Scientist: The target is a bacterial DUF1841 family protein, possibly just one domain of it, and the binder is a 65-residue minibinder.

Target: MRSTGTSARQTGCKNVKSYDPFSPPDPGDWQSLDELERIILVLEYHRGAGGEQPNEQAHATIHAVVENQIALLDETPVRATLERLIGEGLDRHDAIHAIGSVLANFLQEVLADDKPVPGVYERYYEELDKLSADNWLREFI

Starting binder: MISNRELLERLKRLLKALAKENPGAKDVYETFEEMMEITDDEDELVAVGIVALFSALLKKKKKEQ

Modelled complex:
């Protein structure tokens, strides 16, 4: 069993102790964590759920960034994109990974050059608007 | 593929440049500097630097509005 004594009411800091993409912690609690702690929580989830993968740390890092953006609520369009993808048929975890694939591409673009990339957020958000559950699932061959 | 050391140096440079352009991004850079004092692990610093980079880019966008 993952947890003993599971209840609707938390016993203190349970959300801070583990991460589940299907039952994410309160945005405020998530934002209060250290950056490295968030990455470790996501990494531990993926190791328990799917075993080892190449670039596990990079994967967990991108996943954590997406959750950070979702926790900013209306400050970014990322939460709205997540909700749209879920409405189109992805589960929450797959929707996070779909958003993460777009983010990873922009990370590579930003890191390939040693000067600031003007308008990078406009391009990121434009690519998010193009995401669909259908396109994401088609890439799963 | 660039090494983690090269990637970390690139992240430091980008974060510093963003901090000079935008006061909001300065706070993110200072937090990243604090993390560099906590650990010498390049893999961990790269991960934190990636998170910081996207946070700094978001703050730059908000300031321009």
């Amino acid at each position: 069993m993952r947890s003993t004594g599971t209840s609707a009411r938390q016993t203190g800091c349970k959300n801070v102790k583990s991460y589940d993409p299907f039952s994410p912690p309160d945005p405020g609690d998530w934002q209060s964590l250290d950056e490295l702690e968030r990455i470790i929580l996501v990494l531990e989830y993926h190791r328990g759920a799917g075993g080892e993968q190449p670039n596990e740390q990079a994967h967990a890092t991108i996943h954590a960034v997406v959750e950070n953006q979702i926790a900013l609520l209306d400050e970014t369009p990322v939460r709205a994109t997540l909700e749209r993808l879920i409405g189109e048929g992805l589960d929450r975890h797959d929707a996070i990974h779909a958003i993460g694939s777009v983010l990873a591409n922009f990370l590579q673009e930003v890191l390939a050059d040693d000067k600031p990339v003007p308008g990078v957020y406009e391009r990121y958000y434009e690519e998010l608007d193009k995401l669909s559950a259908d396109n994401w699932l088609r890439e799963f061959i | 593929m660039i090494s983690n050391r090269e990637l970390l140096e690139r992240l430091k440079r980008l974060l510093k440049a963003l901090a000079k352009e935008n006061p909001g991004a300065k706070d993110v850079y200072e937090t990243f500097e604090e993390m560099m004092e906590i650990t010498d692990d390049e893999d961990e610093l790269v991960a934190v630097g990636i998170v910081a980079l996207f946070s700094a880019l978001l703050k730059k966008k908000k300031k321009e509005q």

Where is the site?

Colleague: On a mostly helical surface with charged edges, facing the binder's first and third helices. All structures here are computed, as is every verdict on binding; nothing is measured.

Scientist: Call the best design so far the parent. Binder Glu21, in helix 1, grazes target Pro116. In helix 3, Leu53 grazes target Leu107 and Val110, and Lys62 forms a salt bridge with target Glu75. Would you expect Glu21Asp, Leu53Ile and Lys62Arg together to loosen the hold?

Colleague: Yes, it is predicted to loosen, so the parent stays. No reliable pose emerges, and no single replacement can be blamed.

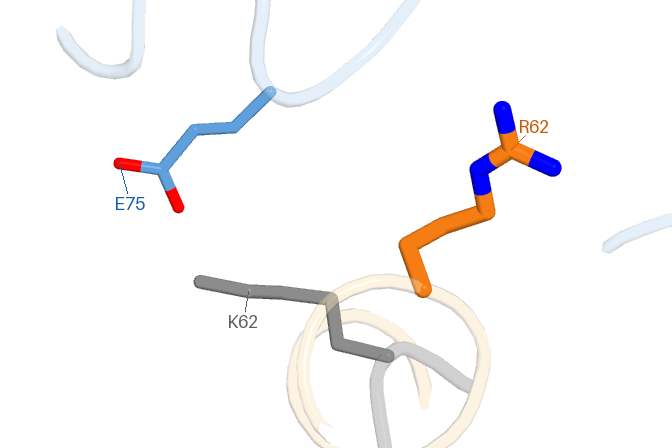
Lys62Arg near target Glu75, overlaid on the earlier design's pose, with the old side chain gray, the new orange and target residues blue. Here and below, any dashes link polar atoms that lie close in one sampled model; the text goes by what most predictions agree on, which may be fewer bonds.

Scientist: Claim: Glu21Asp alone, shortening the side chain beside target Pro116, makes a better binder. Agree?

Colleague: Disagree; predicted binding is about equal, and the parent stays. Asp21 has no lasting contact, so the previous loss probably involves the other replacements.

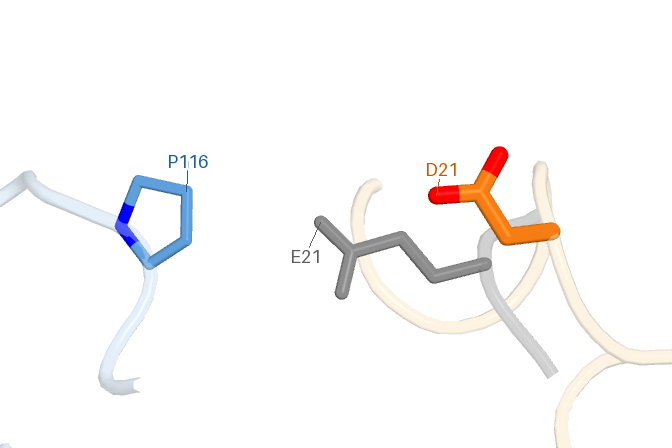
Glu21Asp beside target Pro116.

Scientist: Binder Ile50, in helix 3, rests against target Thr61 and Leu107. Is Ile50Val a gain or a loss?

Colleague: A predicted wash, leaving the parent in place. Valine keeps both contacts, so the extra carbon seems dispensable.

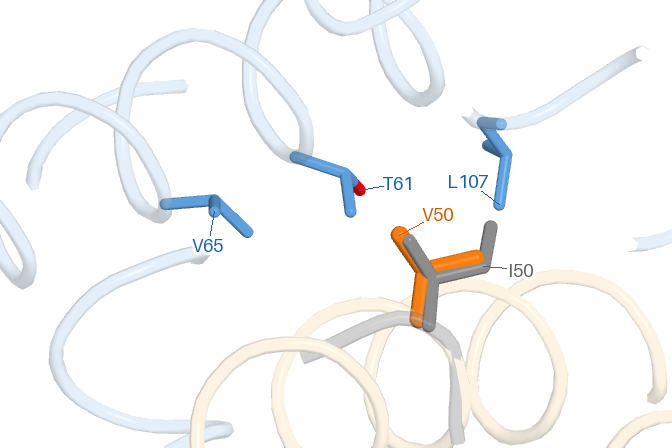
Ile50Val with target Thr61, Val65 and Leu107.

Scientist: One turn earlier, binder Ala47 sits against target Thr61. Would you expect Ala47Val to loosen the hold?

Colleague: Yes, the modelled hold loosens, and valine is dropped. There is no dependable pose, but a branched side chain may crowd this spot.

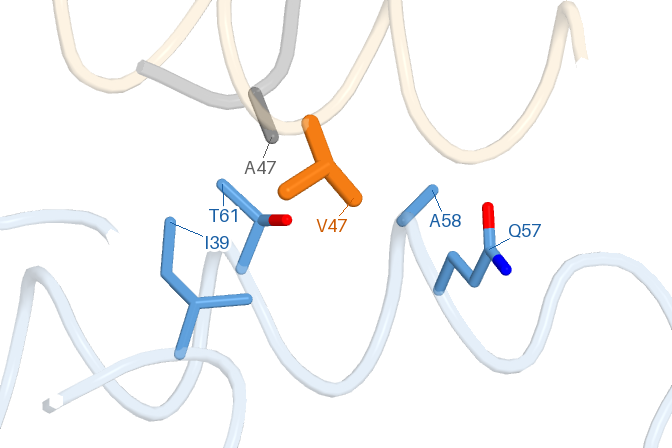
Ala47Val with target Ile39, Gln57, Ala58 and Thr61.

Scientist: Claim: Ile50Glu, at the contact with target Thr61 and Leu107, improves on the parent.

Colleague: Disagree; it is predicted to bind worse, with no settled pose, and is discarded. Burying a charge where isoleucine or valine fits is probably costly.

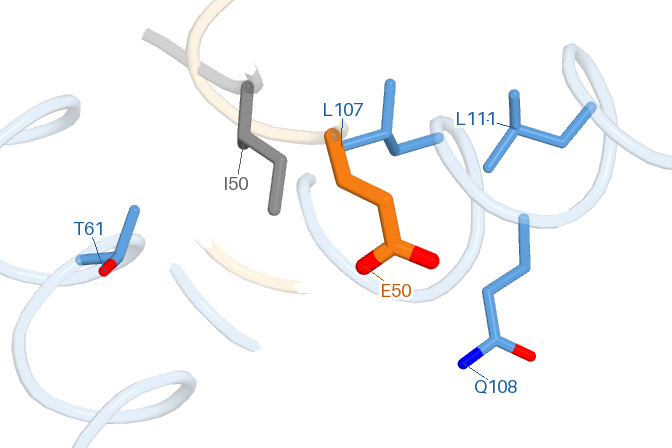
Ile50Glu with target Thr61, Leu107, Gln108 and Leu111.

Scientist: Along helix 3, Glu44 touches target Leu36, Ala47 meets Thr61, and Leu57 meets Val120. Gain or loss for Glu44Gln, Ala47Thr and Leu57Ile together?

Colleague: A predicted loss, so none is kept. The pose is uncertain. Threonine branches like valine and might crowd position 47, but the design doesn't isolate it.

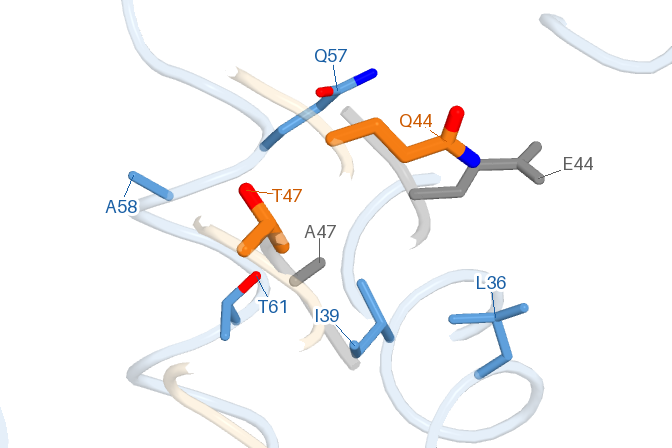
Ala47Thr and Glu44Gln with target Leu36, Ile39, Gln57, Ala58 and Thr61.

Scientist: Binder Lys61, late in helix 3, forms a salt bridge with target Glu122. Would you expect Lys61Tyr to loosen the hold?

Colleague: No, it is predicted to tighten, and this becomes the parent. The tyrosine lies against target Tyr121, Glu122 and Tyr125. Broad aromatic contact plausibly outweighs an exposed charge pair.

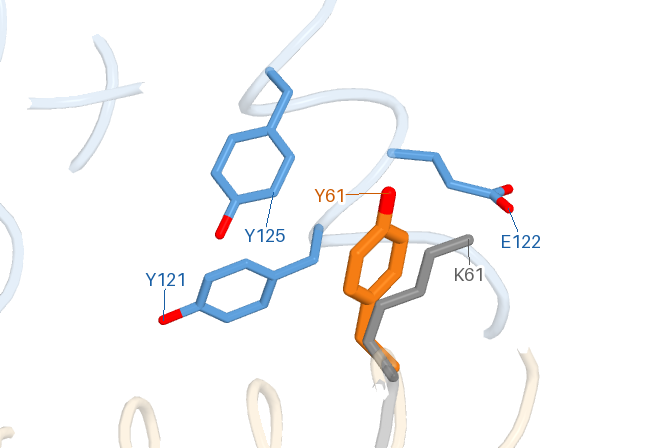
Lys61Tyr with target Tyr121, Glu122 and Tyr125.

Scientist: At the start of helix 3, Asp43 has a backbone hydrogen bond with target Gln57. Claim: Asp43Glu makes a better binder.

Colleague: Agree, by prediction, and it is carried forward. The longer glutamate rests against Gln57 instead, while binder Arg10 and Leu14 stop packing against target Leu111. That exchange doesn't clearly explain the gain.

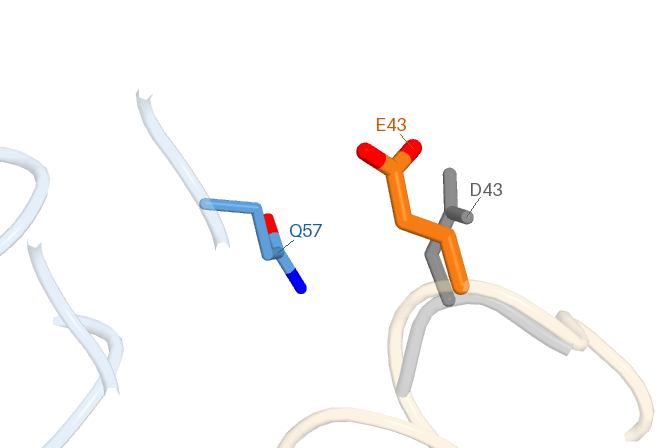
Asp43Glu beside target Gln57.

Scientist: Binder Lys60, in helix 3, has no stable target contact. Is Lys60Gln a gain or a loss?

Colleague: A predicted gain, giving a new parent. Glutamine makes no stable contact either, so the interface offers no explanation.

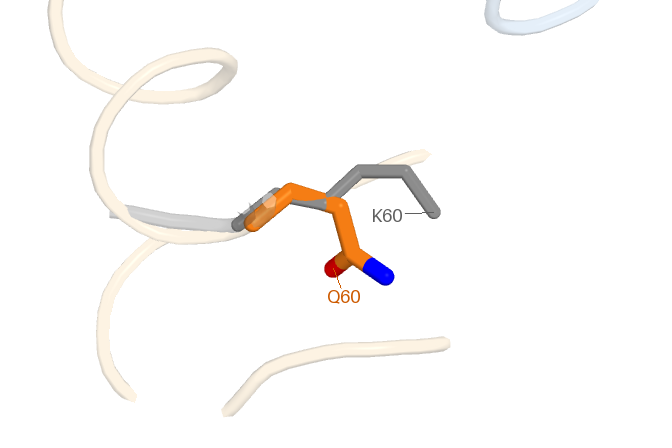
Lys60Gln, with no target residue near enough to draw.

Scientist: Ser55, in that helix, also lacks a lasting contact. Would you expect Ser55Lys to loosen the hold?

Colleague: No, the computed hold is about the same, and the parent stays. Lysine pairs with target Glu35 but nears target Arg38, so attraction and repulsion may cancel.

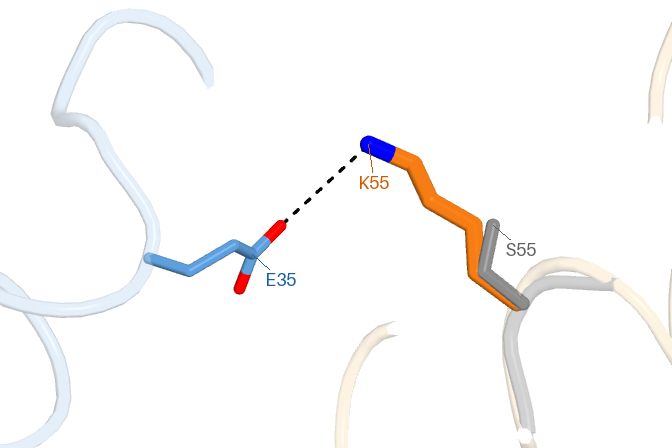
Ser55Lys beside target Glu35.

Scientist: Binder Leu11, in helix 1, leans on target Leu111. Claim: Leu11Phe binds better.

Colleague: Disagree; predicted binding is worse, so leucine stays. The ring still meets Leu111, but binder Glu43 loses target Gln57. The added bulk may shift how the binder sits.

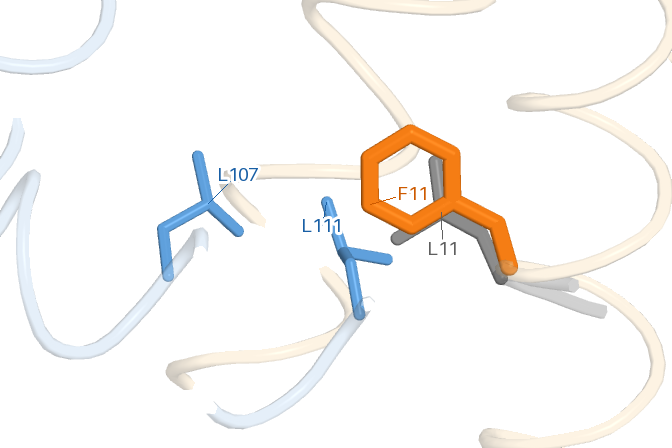
Leu11Phe with target Leu107 and Leu111.

Scientist: Binder Glu43 rests on target Gln57 in the parent. Is the reversal, Glu43Asp, a gain or a loss?

Colleague: Neither, in the predictions, so glutamate remains. The backbone hydrogen bond returns. Glutamate's earlier advantage may be fragile or depend on the surrounding sequence.

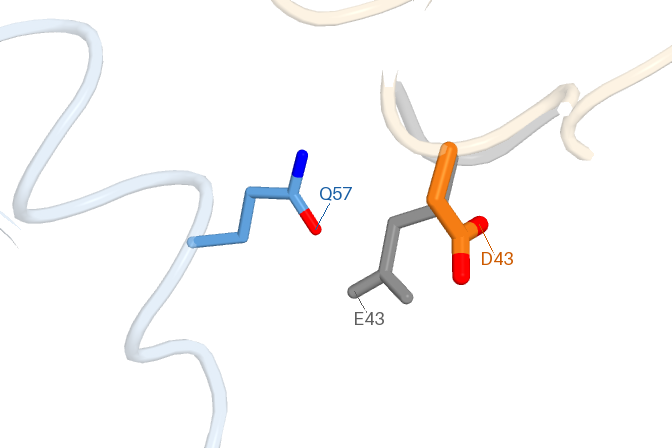
Glu43Asp beside target Gln57.

Scientist: Leu14, in helix 1, contacts target Val110, Lys115 and Pro116. Val51, in helix 3, contacts target Glu35, Ile39 and Val65. Would you expect Leu14Ser with Val51Ile to loosen the hold?

Colleague: Yes, it is predicted to loosen, and both are dropped. Ile51 adds target Thr61, but Ser14 only brushes the target, and binder Arg10 loses its hydrogen bond to Leu111. Losing leucine's nonpolar bulk could be the cause, though neither replacement appears alone.

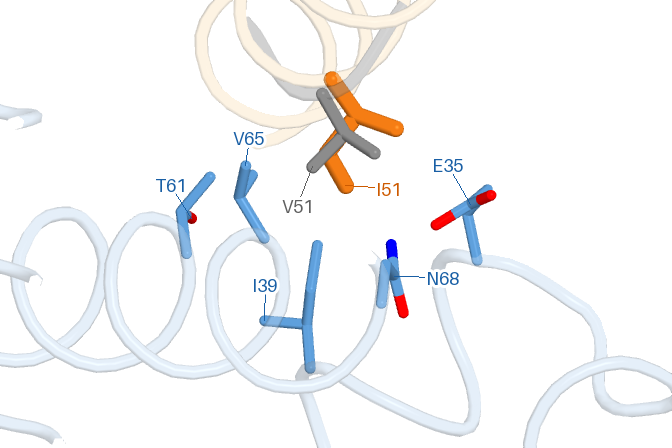
Val51Ile with target Glu35, Ile39, Thr61, Val65 and Asn68.

Scientist: Met35, in helix 2, touches target Leu36. Phe54, in helix 3, lies against target Val65, Leu103, Leu107 and Tyr121, with a backbone hydrogen bond to the last. Ser55 has no regular partner. Claim: Met35Val, Phe54Ser and Ser55Lys together bind better.

Colleague: Agree; predicted binding improves, and all three enter the parent. Val35 loses contact, Ser54 just grazes Val65, and Lys55 again pairs with target Glu35 near Arg38. Binder Leu53 gains target Leu107 and Leu111, and Leu57 gains Phe106, though some other contacts go. Removing the ring may let these leucines settle in, but the credit belongs to the set.

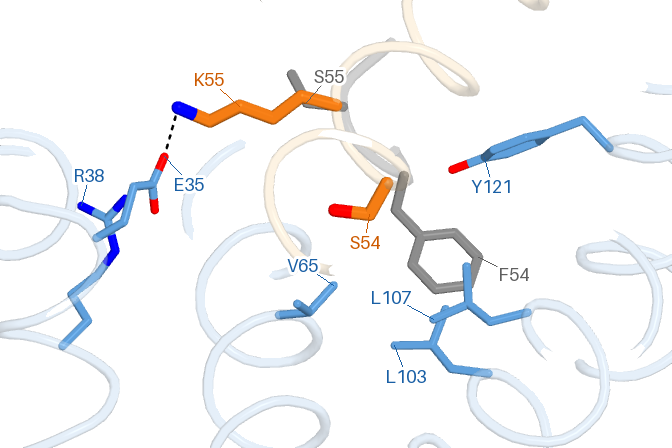
Phe54Ser and Ser55Lys with target Glu35, Arg38, Val65, Leu103, Leu107 and Tyr121.

Scientist: Ala17, in helix 1, skims target Lys115, and Ala47 sits against target Thr61. Gain or loss for Ala17Leu with Ala47Ser?

Colleague: A predicted gain, and both are kept. Leu17 packs against Lys115, while Ser47 hydrogen-bonds to target Gln57 and Thr61. Unbranched serine may fit where valine and threonine seem not to, though either replacement could be responsible.

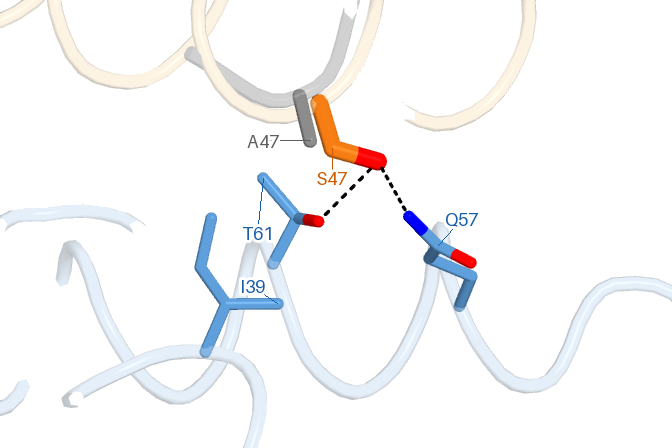
Ala47Ser with target Ile39, Gln57 and Thr61.

Scientist: Binder Arg13, in helix 1, forms a salt bridge with target Asp114. Would you expect Arg13Phe to loosen the hold?

Colleague: No, the modelled hold is about unchanged, and arginine stays. The ring hardly reaches Asp114, but binder Arg10 gains a hydrogen bond to target Asp113's backbone, perhaps compensating.

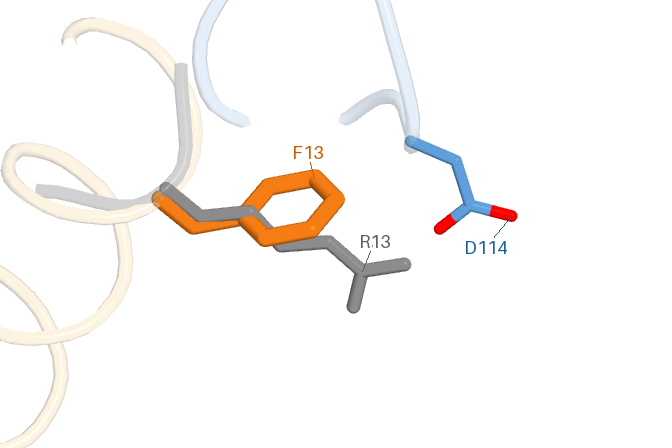
Arg13Phe beside target Asp114.

Scientist: Met36, in helix 2, has no lasting target contact, and Val48, in helix 3, touches target Leu36. Claim: Met36Val with Val48Leu binds better.

Colleague: Disagree; predicted binding is about equal, so the parent stands. Val36 still has no partner. Leu48 adds target Glu35 while binder Val51 loses target Ile39, possibly an even trade.

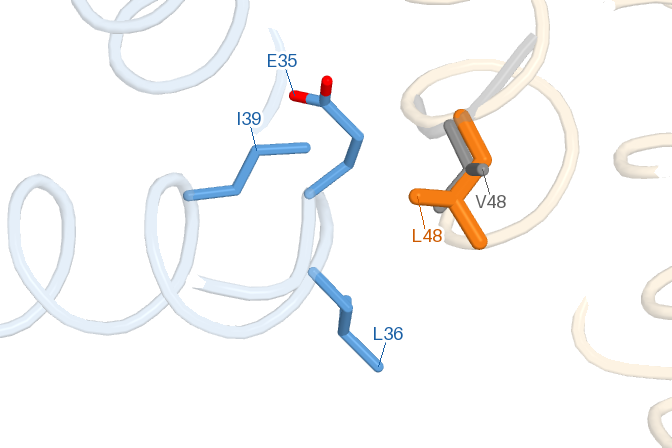
Val48Leu with target Glu35, Leu36 and Ile39.

Scientist: Which design is best overall?

Colleague: The one carrying Ala17Leu, Met35Val, Asp43Glu, Ala47Ser, Phe54Ser, Ser55Lys, Lys60Gln and Lys61Tyr. It is predicted to bind far better than the start, with a confidently modelled interface.

Its sequence: MISNRELLERLKRLLKLLAKENPGAKDVYETFEEVMEITDDEEELVSVGIVALSKALLKQYKKEQ

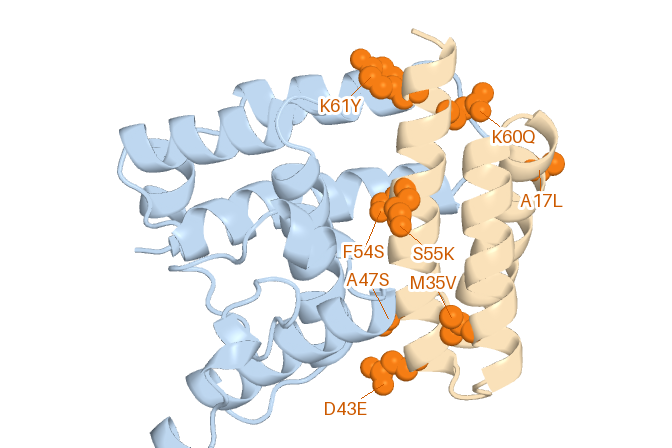
The final complex, with the target pale blue, the binder pale orange and side chains changed from the start as orange spheres.

Scientist: What does this target want from a binder?

Colleague: The predictions favor nonpolar packing through the middle. Binder leucines 7, 11, 14 and 53 gather around target Leu111, Ile50 and Val51 cover target Thr61, Ile39 and Val65, and Leu57 and Leu58 meet target Tyr121. Binder position 61 favors tyrosine over lysine, against the target's own tyrosines. Position 47 suits a small, unbranched side chain, with serine offering hydrogen bonds. Serine at 54 and leucine at 17 also belong to improved designs, though only alongside other replacements.

Salt bridges at the edges seem more negotiable: adding one at binder position 55 or removing one at 13 barely changes predicted binding. The predictions argue against glutamate at 50, branching at 47, phenylalanine at 11 and, less certainly, serine at 14.